# Side-chain replacements in a minibinder against maltose O-acetyltransferase

The target is maltose O-acetyltransferase from Pseudobutyrivibrio.

Target sequence: MEIYFRAIISLFINLKNKIFFQGRYKANLLQSFGPRFRVHMSGKDSKIEIGKKTVTRAGMQLRVEGGTLKIGNQCFFNTNMNITCVDEVTIGDYCQFANNIVIVDHDHDYKQGINPGLVSSPIHIGNNVWVGANAVILRGVTIGDNSVIAAGSVVRKDVPANTVLYQKREDNYKSFQ

Starting binder sequence: DLREELVLSIELFGPGNRRQRRIMEDAVAEARSAPPENLLPIAQKFMREMREAFFGGDDDPAFEFE

Predicted structure:
């Protein structure tokens, strides 16, 4: 079976993005992007680089505002992948992302009082990483090669290579009196 | 526990075709019955098989342009 229409659609998506964002957007010709693949770039220093043979399902959103996003080769992104980058997000080769994952390399700097700016730290995801559904990857995290992030994880700290991260949470209650 | 979190993560991956669905069902069955020392090898096998599914199958044919 041949589904070359996804490859053709991906060429048009890449052409559109190259026209709108010019040298800031670079993607290899060999891609299979699903529906509603959206790119937003602001700032002249923004950069997106996508390797070859990336497959996405529907609803992938890439938002780069002044930073650099690099995605390697042969990655799979399931439905509703969301990456917001103001500093740096790198993803290696052969990574697999399940549904509804959020990657954000920044936060508001609430220590600066009423009008906070942004605090950012690079995110680095190695090769052959599996990120489970509904995971959130926060600023400054490095995830080593061949590691697994269990579904629903909120990743605040580095994960070594060849490691499964799974988290256990307790409910805490405080009533309004 | 690790078993429950791995089974959940496999089940929530979201298979997009028949091959990926079979891989997921097999991995869940293995993870539910395996001794604890086999859980990580099962996860590694699942990752490998799901990646291989990107390059073949009825719904996601091979994407082998060089």
């Amino acid at each position: 079976m041949e589904i070359y229409f996804r490859a053709i659609i991906s060429l048009f998506i890449n052409l559109k993005n190259k026209i709108f964002f010019q040298g800031r957007y670079k993607a290899n010709l060999l891609q299979s992007f699903g529906p509603r693949f959206r790119v937003h770039m602001s700032g002249k220093d923004s950069k997106i680089e996508i390797g070859k043979k990336t497959v996405t399902r529907a609803g992938m959103q890439l938002r780069v505002e002044g930073g650099t996003l690099k995605i390697g080769n042969q990655c799979f992104f399931n439905t509703n992948m969301n990456i917001t980058c103001v500093d740096e997000v790198t993803i290696g080769d052969y990574c697999q992302f399940a549904n509804n994952i959020v990657i954000v390399d920044h936060d508001h700097d609430y220590k600066q009082g009423i009008n906070p700016g942004l605090v950012s730290s690079p995110i680095h995801i190695g090769n052959n990483v599996w990120v489970g559904a509904n995971a959130v990857i926060l600023r400054g995290v490095t995830i080593g090669d061949n590691s697994v992030i269990a579904a629903g994880s909120v990743v605040r700290k580095d994960v070594p290579a060849n490691t499964v991260l799974y988290q256990k949470r307790e409910d805490n209650y405080k009533s309004f009196q | 526990d690790l078993r429950e979190e791995l089974v959940l993560s496999i089940e929530l991956f979201g298979p997009g075709n028949r091959r990926q669905r079979r891989i997921m069902e097999d991995a869940v069955a293995e993870a539910r019955s395996a001794p604890p020392e086999n859980l990580l090898p099962i996860a590694q096998k699942f990752m490998r098989e799901m990646r291989e599914a990107f390059f073949g199958g009825d719904d996601d044919p091979a994407f082998e342009f060089e």

All structures and binding effects described here are computed predictions, not measurements.

## Trial 1: I10L, L12A, E64R and F65P

In the starting binder, I10 packs against target W130, while L12 grazes a patch including target A133 and A151. Binder E64 has no steady partner, and F65 brushes target L30. Predicted binding after I10L, L12A, E64R and F65P is on par with that of the start, which remains the working design.

Leucine keeps the contact with target W130, suggesting that either aliphatic side chain can serve at position 10.

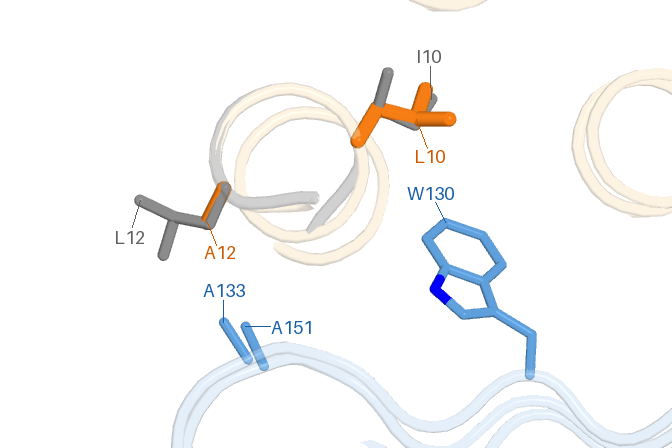
I10L and L12A near target W130, A133 and A151, with old side chains in gray, new ones in orange and target residues in blue. Each close-up shows one of several predicted models, with close polar atoms joined by dashes; only those that persist from model to model count as bonds in the text.

## Trial 2: F65P

F65P alone removes the binder ring that brushes target L30. In predicted binding, the variant is essentially unchanged, and it is not kept.

Proline finds no lasting partner, while binder F55 gains contact with target K53. The ring at position 65 probably contributes little.

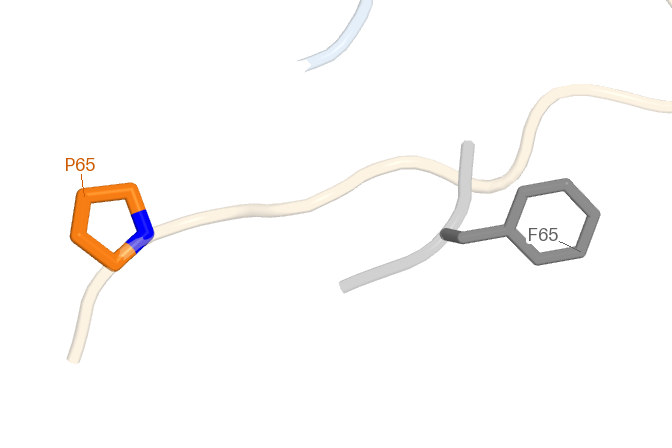
F65P, with the old binder laid onto the new pose and no target residue close enough to draw.

## Trial 3: F54W

Binder F54, in helix 3, rests against target F76. Swapped into the working design, F54W boosts predicted binding and is carried forward.

Tryptophan keeps that contact and adds both packing and a hydrogen bond with target Q96. Its larger ring and NH donor plausibly explain the gain. In the binder's first loop, a backbone bond from P15 to target R57 appears, and one from G14 to target N78 is lost.

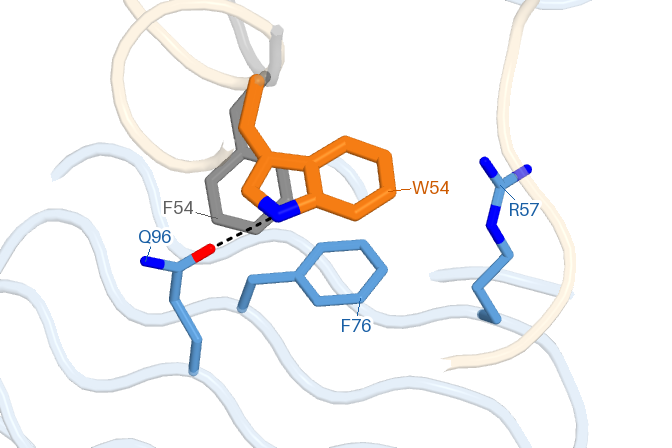
F54W with target R57, F76 and Q96.

## Trial 4: S9W and L12Y

S9W and L12Y place aromatic rings in binder helix 1. S9 touches target W130 and hydrogen-bonds to the backbone of target A151, which binder L12 grazes. The predicted effect is strongly unfavorable, and the pair is discarded.

The binder can no longer be placed reliably. Tryptophan may be too bulky for the serine's site, although the tyrosine could also be responsible.

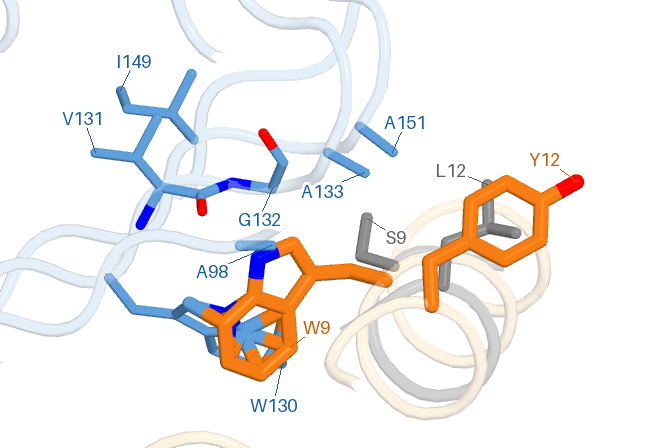
S9W and L12Y among target residues including A98, W130, A133 and A151.

## Trial 5: L6R, F46K, W54Q and E66T

Binder L6 lightly touches target W130 and V164, F46 leans on target W130, W54 engages target F76 and Q96, and E66 has no steady contact. Applied together, L6R, F46K, W54Q and E66T yield a much looser binder in the prediction and are dropped.

No dependable pose emerges. Putting positive charges into nonpolar packing while removing two aromatic side chains is a likely cause, but no single replacement can be blamed.

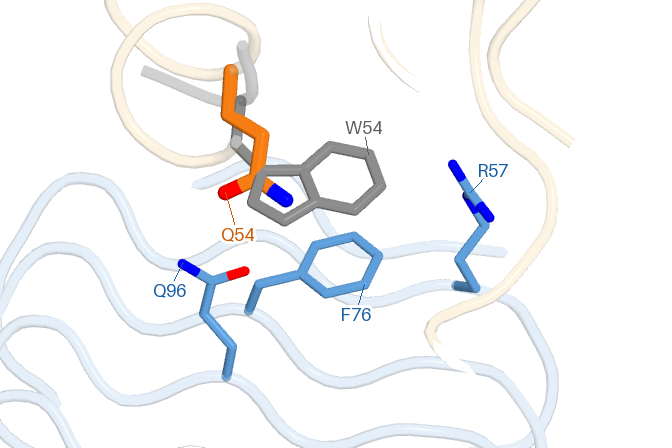
W54Q with target R57, F76 and Q96.

## Trial 6: F46E and P61R

F46E replaces a binder ring lying against target W130, and P61R changes a helix 4 residue with no regular partner. Predicted binding is far worse than that of the working design, which stands.

Glutamate scarcely reaches target W130, and arginine only brushes target I3. Lost aromatic packing is the likeliest explanation, though F46E is not tested alone.

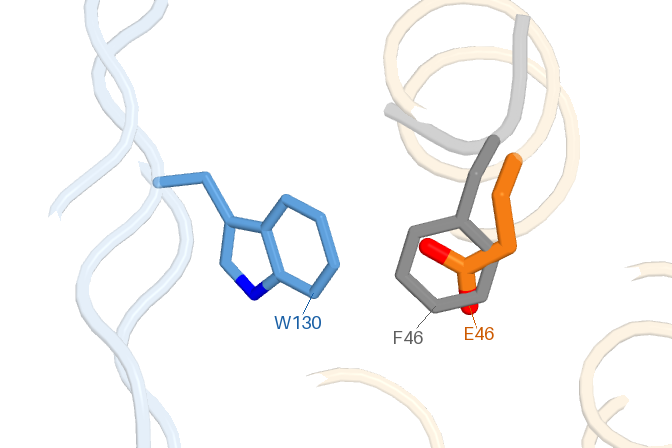
F46E beside target W130.

## Trial 7: L2I, F13L, L40M and F63Q

Binder F13 nestles among target F76, Q96, A98 and W130. Binder L2 and L40 both touch target V164, and F63 meets target S32 and V55. In modelled binding, the variant with L2I, F13L, L40M and F63Q is impaired, and it is set aside.

Positions 2 and 40 keep their partners. Binder L13 retains the backbone bond to target N78 but packs only against target A98, and binder Q63 disengages. The loss of either ring could explain the decline.

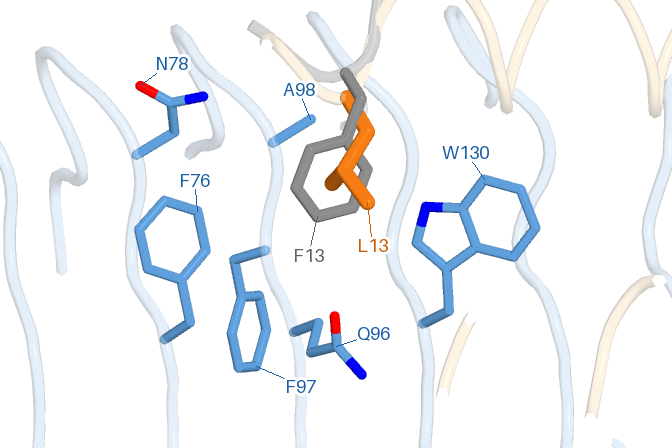
F13L with target F76, N78, Q96, A98 and W130.

## Trial 8: R51P

Binder R51, in helix 3, lies against target Y94 and hydrogen-bonds to target N128. Introduced into the working design, R51P severely impairs predicted binding and is rejected.

Proline touches target Q96 instead, the pose shifts, and binder W54 leaves target F76. Lacking a backbone NH, proline probably distorts this helix as well as removing the arginine's contacts.

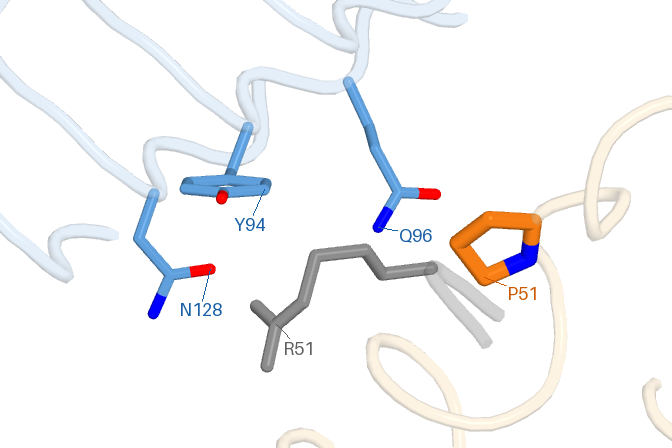
R51P with target Y94, Q96 and N128.

## Trial 9: F65I

F65I alters a helix 4 residue that has no persistent target contact in the working design. The prediction shows no appreciable effect on binding, so phenylalanine stays.

Isoleucine is equally unengaged, consistent with a position outside the main interface.

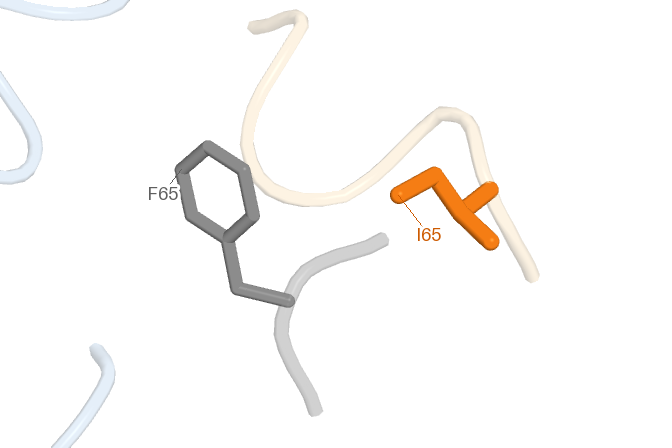
F65I, with the old binder overlaid on the new pose and no target residue near enough to show.

## Trial 10: A43I

Binder A43, in helix 3, only just reaches target W130. A43I yields a binder predicted to be looser, and alanine is retained.

Isoleucine packs against target W130 and V148, and the binder's first loop trades a backbone bond to target R57 for one to N78. These contacts do not explain the decline. One possibility is that the larger, branched side chain crowds its neighbors.

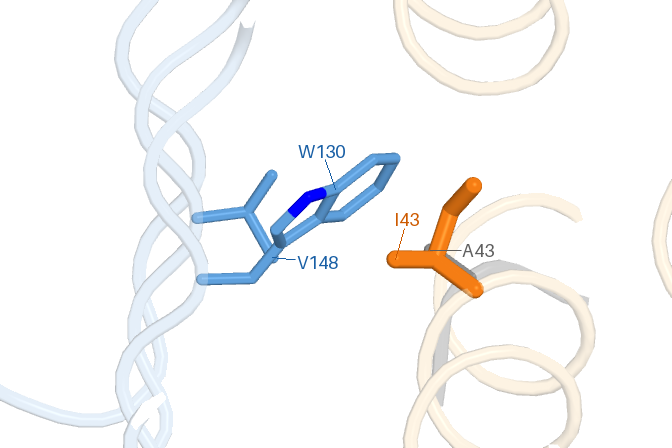
A43I with target W130 and V148.

## Trial 11: F13Y and W54I

F13Y and W54I change two binder rings that both touch target F76 and Q96, with W54 also hydrogen-bonding to the latter. Predicted binding is better than that of the working design, and both replacements are carried forward.

Binder Y13 now hydrogen-bonds to target Q96 and keeps its packing with target F76, Q96 and W130, though not A98. Binder I54 sits against target V55 and F76. Tyrosine seems to take over the polar role, freeing position 54 for purely nonpolar packing, but the credit belongs to the pair.

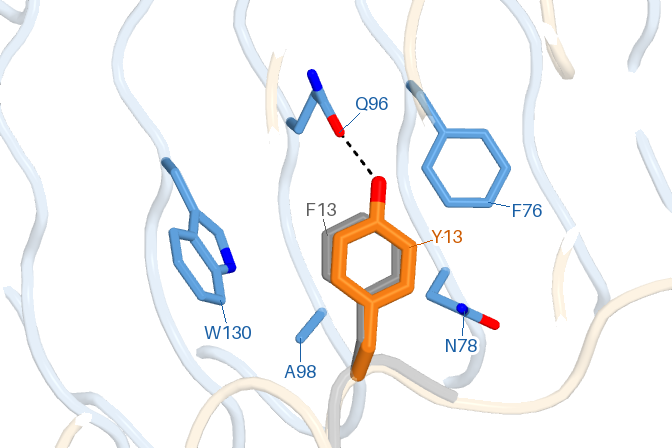
F13Y with target F76, N78, Q96, A98 and W130.

## Trial 12: R51K and F65Y

Binder R51 rests on target Y94, while F65 has no steady partner. Expected binding of the variant with R51K and F65Y is about unchanged, and neither is adopted.

Lysine preserves the contact with target Y94, probably because it too has a long aliphatic stem. Binder Y65 stays unengaged, and L2 loses its packing with target V164.

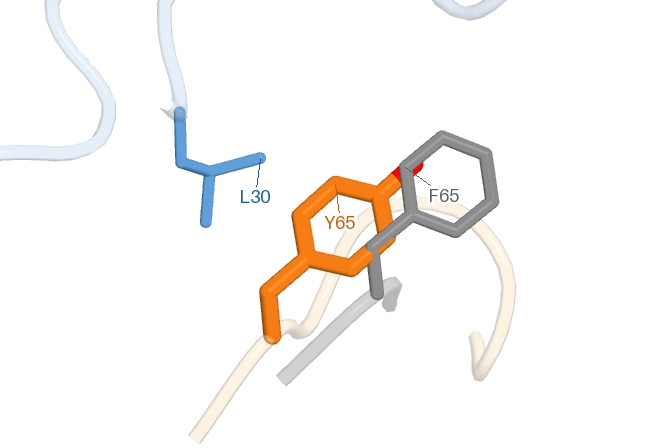
F65Y with target L30.

## Trial 13: L2A

Binder L2, at the start of helix 1, spans target V164 and Y166. Placed in the working design, L2A weakens predicted binding and is not kept.

Alanine reaches only target Y166, and binder L40 also loses target V164. A longer side chain at position 2 apparently helps cover this nonpolar patch.

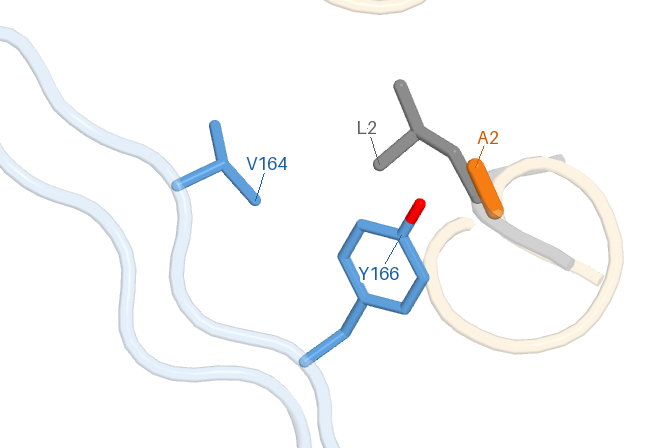
L2A with target V164 and Y166.

## Trial 14: S9T and E66N

S9T adds a methyl group to the binder serine that contacts target W130 and A151, while E66N changes the unengaged last residue. The pair has no clear effect on computed binding, and the working design stands.

Threonine keeps the hydrogen bond to the target A151 backbone and adds packing with target A150 and A151. Asparagine makes only glancing contacts. A small hydroxyl-bearing residue appears sufficient at position 9.

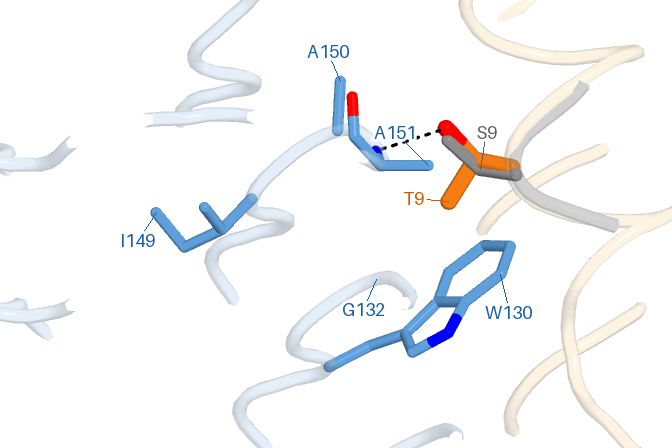
S9T among target residues including W130, A150 and A151.

## Trial 15: L40F and F63H

Binder L40 touches target V164, and F63 lies against target S32, K53 and V55. Applied together, L40F and F63H yield a binder predicted to be equivalent to the working design, so the pair is not adopted.

The pose shifts. Binder F40 covers target N162 and V164, Q44 gains hydrogen bonds to target N128 and N146, and R51 gains one to target Q74. Histidine holds no steady contact, so gains and losses may cancel.

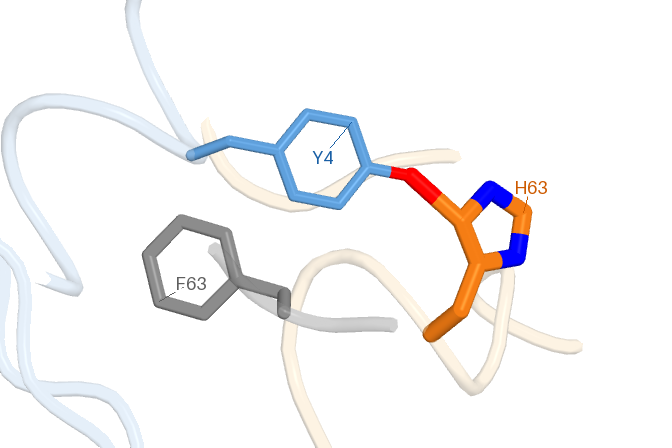
F63H near target Y4, with the old binder laid onto the new pose.

## Trial 16: P15V, L40F, F55Q and G56S

Binder P15 touches target T79 and bonds through its backbone to target R57. In binder helix 3, L40 meets target V164, F55 covers target V55, Q74, C75 and F76, and G56 has no regular partner. Predicted binding after P15V, L40F, F55Q and G56S is better than that of the working design, and all four are carried forward.

In a shifted pose, binder Q55 hydrogen-bonds to the target K53 backbone and packs against target Q74, while F40 adds target N162. Valine only grazes target R57, and serine finds no partner. Binder G14 gains backbone bonds to target R57 and N78, and Q44 bonds to target N128. These polar contacts may underlie the gain, but no replacement is isolated.

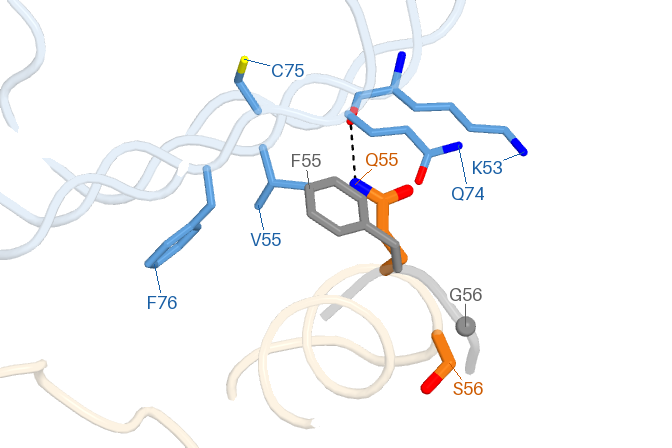
F55Q and G56S with target K53, V55, Q74, C75 and F76.

## Trial 17: D59N

Binder D59, in the loop after helix 3, forms a salt bridge with target R57. In predicted binding, the D59N variant is about unchanged, and aspartate stays.

Asparagine instead touches target V55 and bonds through its backbone to target E2, while binder D58 loses a bond to target I3. The salt bridge seems replaceable, perhaps because the loop finds other partners.

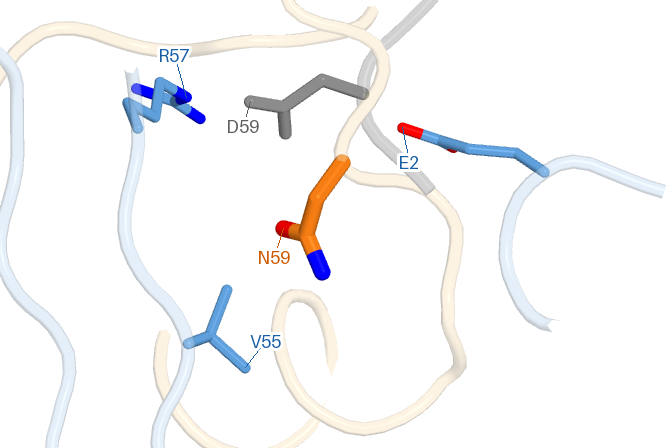
D59N with target E2, V55 and R57.

## Trial 18: L2K and D58N

Binder L2 covers target V164 and Y166. Binder D58 packs against target E2 and I3 and bonds to their backbone, close to the glutamate's like charge. Swapped into the working design, L2K and D58N do not appreciably alter predicted binding and are not kept.

Lysine retains both partners, presumably through its aliphatic stem. Asparagine keeps the packing and removes the repulsion but loses the hydrogen bonds, possibly an even trade.

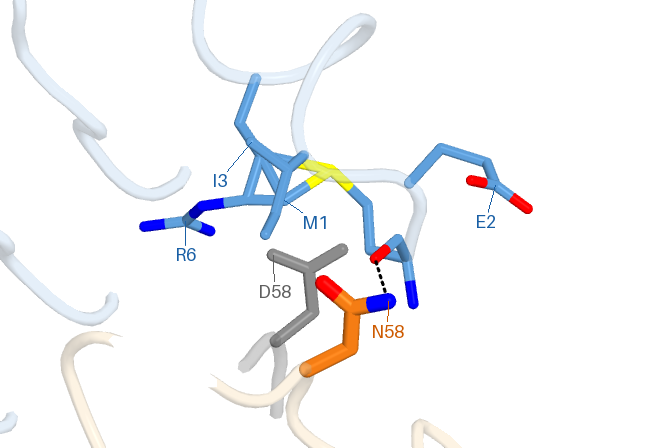
D58N with target M1, E2, I3 and R6.

## The final design and what the target wants

The best design comes from trial 16 and is predicted to bind far better than the start. It carries F13Y, P15V, L40F, F54I (by way of tryptophan), F55Q and G56S.

Final binder sequence: DLREELVLSIELYGVGNRRQRRIMEDAVAEARSAPPENLFPIAQKFMREMREAIQSGDDDPAFEFE

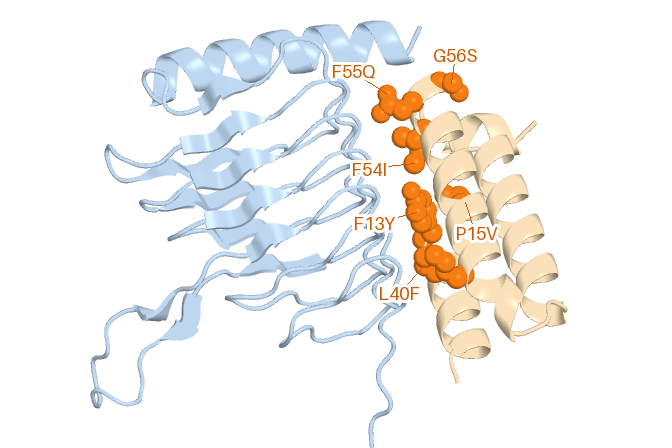
The whole final complex, with the target in pale blue, the binder in pale orange and side chains that differ from the start as orange spheres.

The predictions favor a largely nonpolar surface around target W130, formed by binder L6, S9, I10, Y13, F46 and M47. Position 9 suits serine or threonine, position 43 prefers alanine to isoleucine, and positions 13 and 46 appear to want aromatic rings. Both improvements near target F76 and Q96 feature a side-chain hydrogen bond to the glutamine, with binder Y13 plus nonpolar I54 the preferred arrangement.

Farther out, the models favor side chains long enough to cover target V164 from positions 2 and 40, and arginine or lysine at position 51 against target Y94. Hydrogen bonds from binder G14, Q44 and Q55 accompany the best design, while position 65 and the charges at 58 and 59 tolerate change.

The predictions argue against proline at position 51 and alanine at position 2. With less certainty, because the replacements come in groups, they also disfavor bulky rings at positions 9 and 12 and charged side chains facing target W130.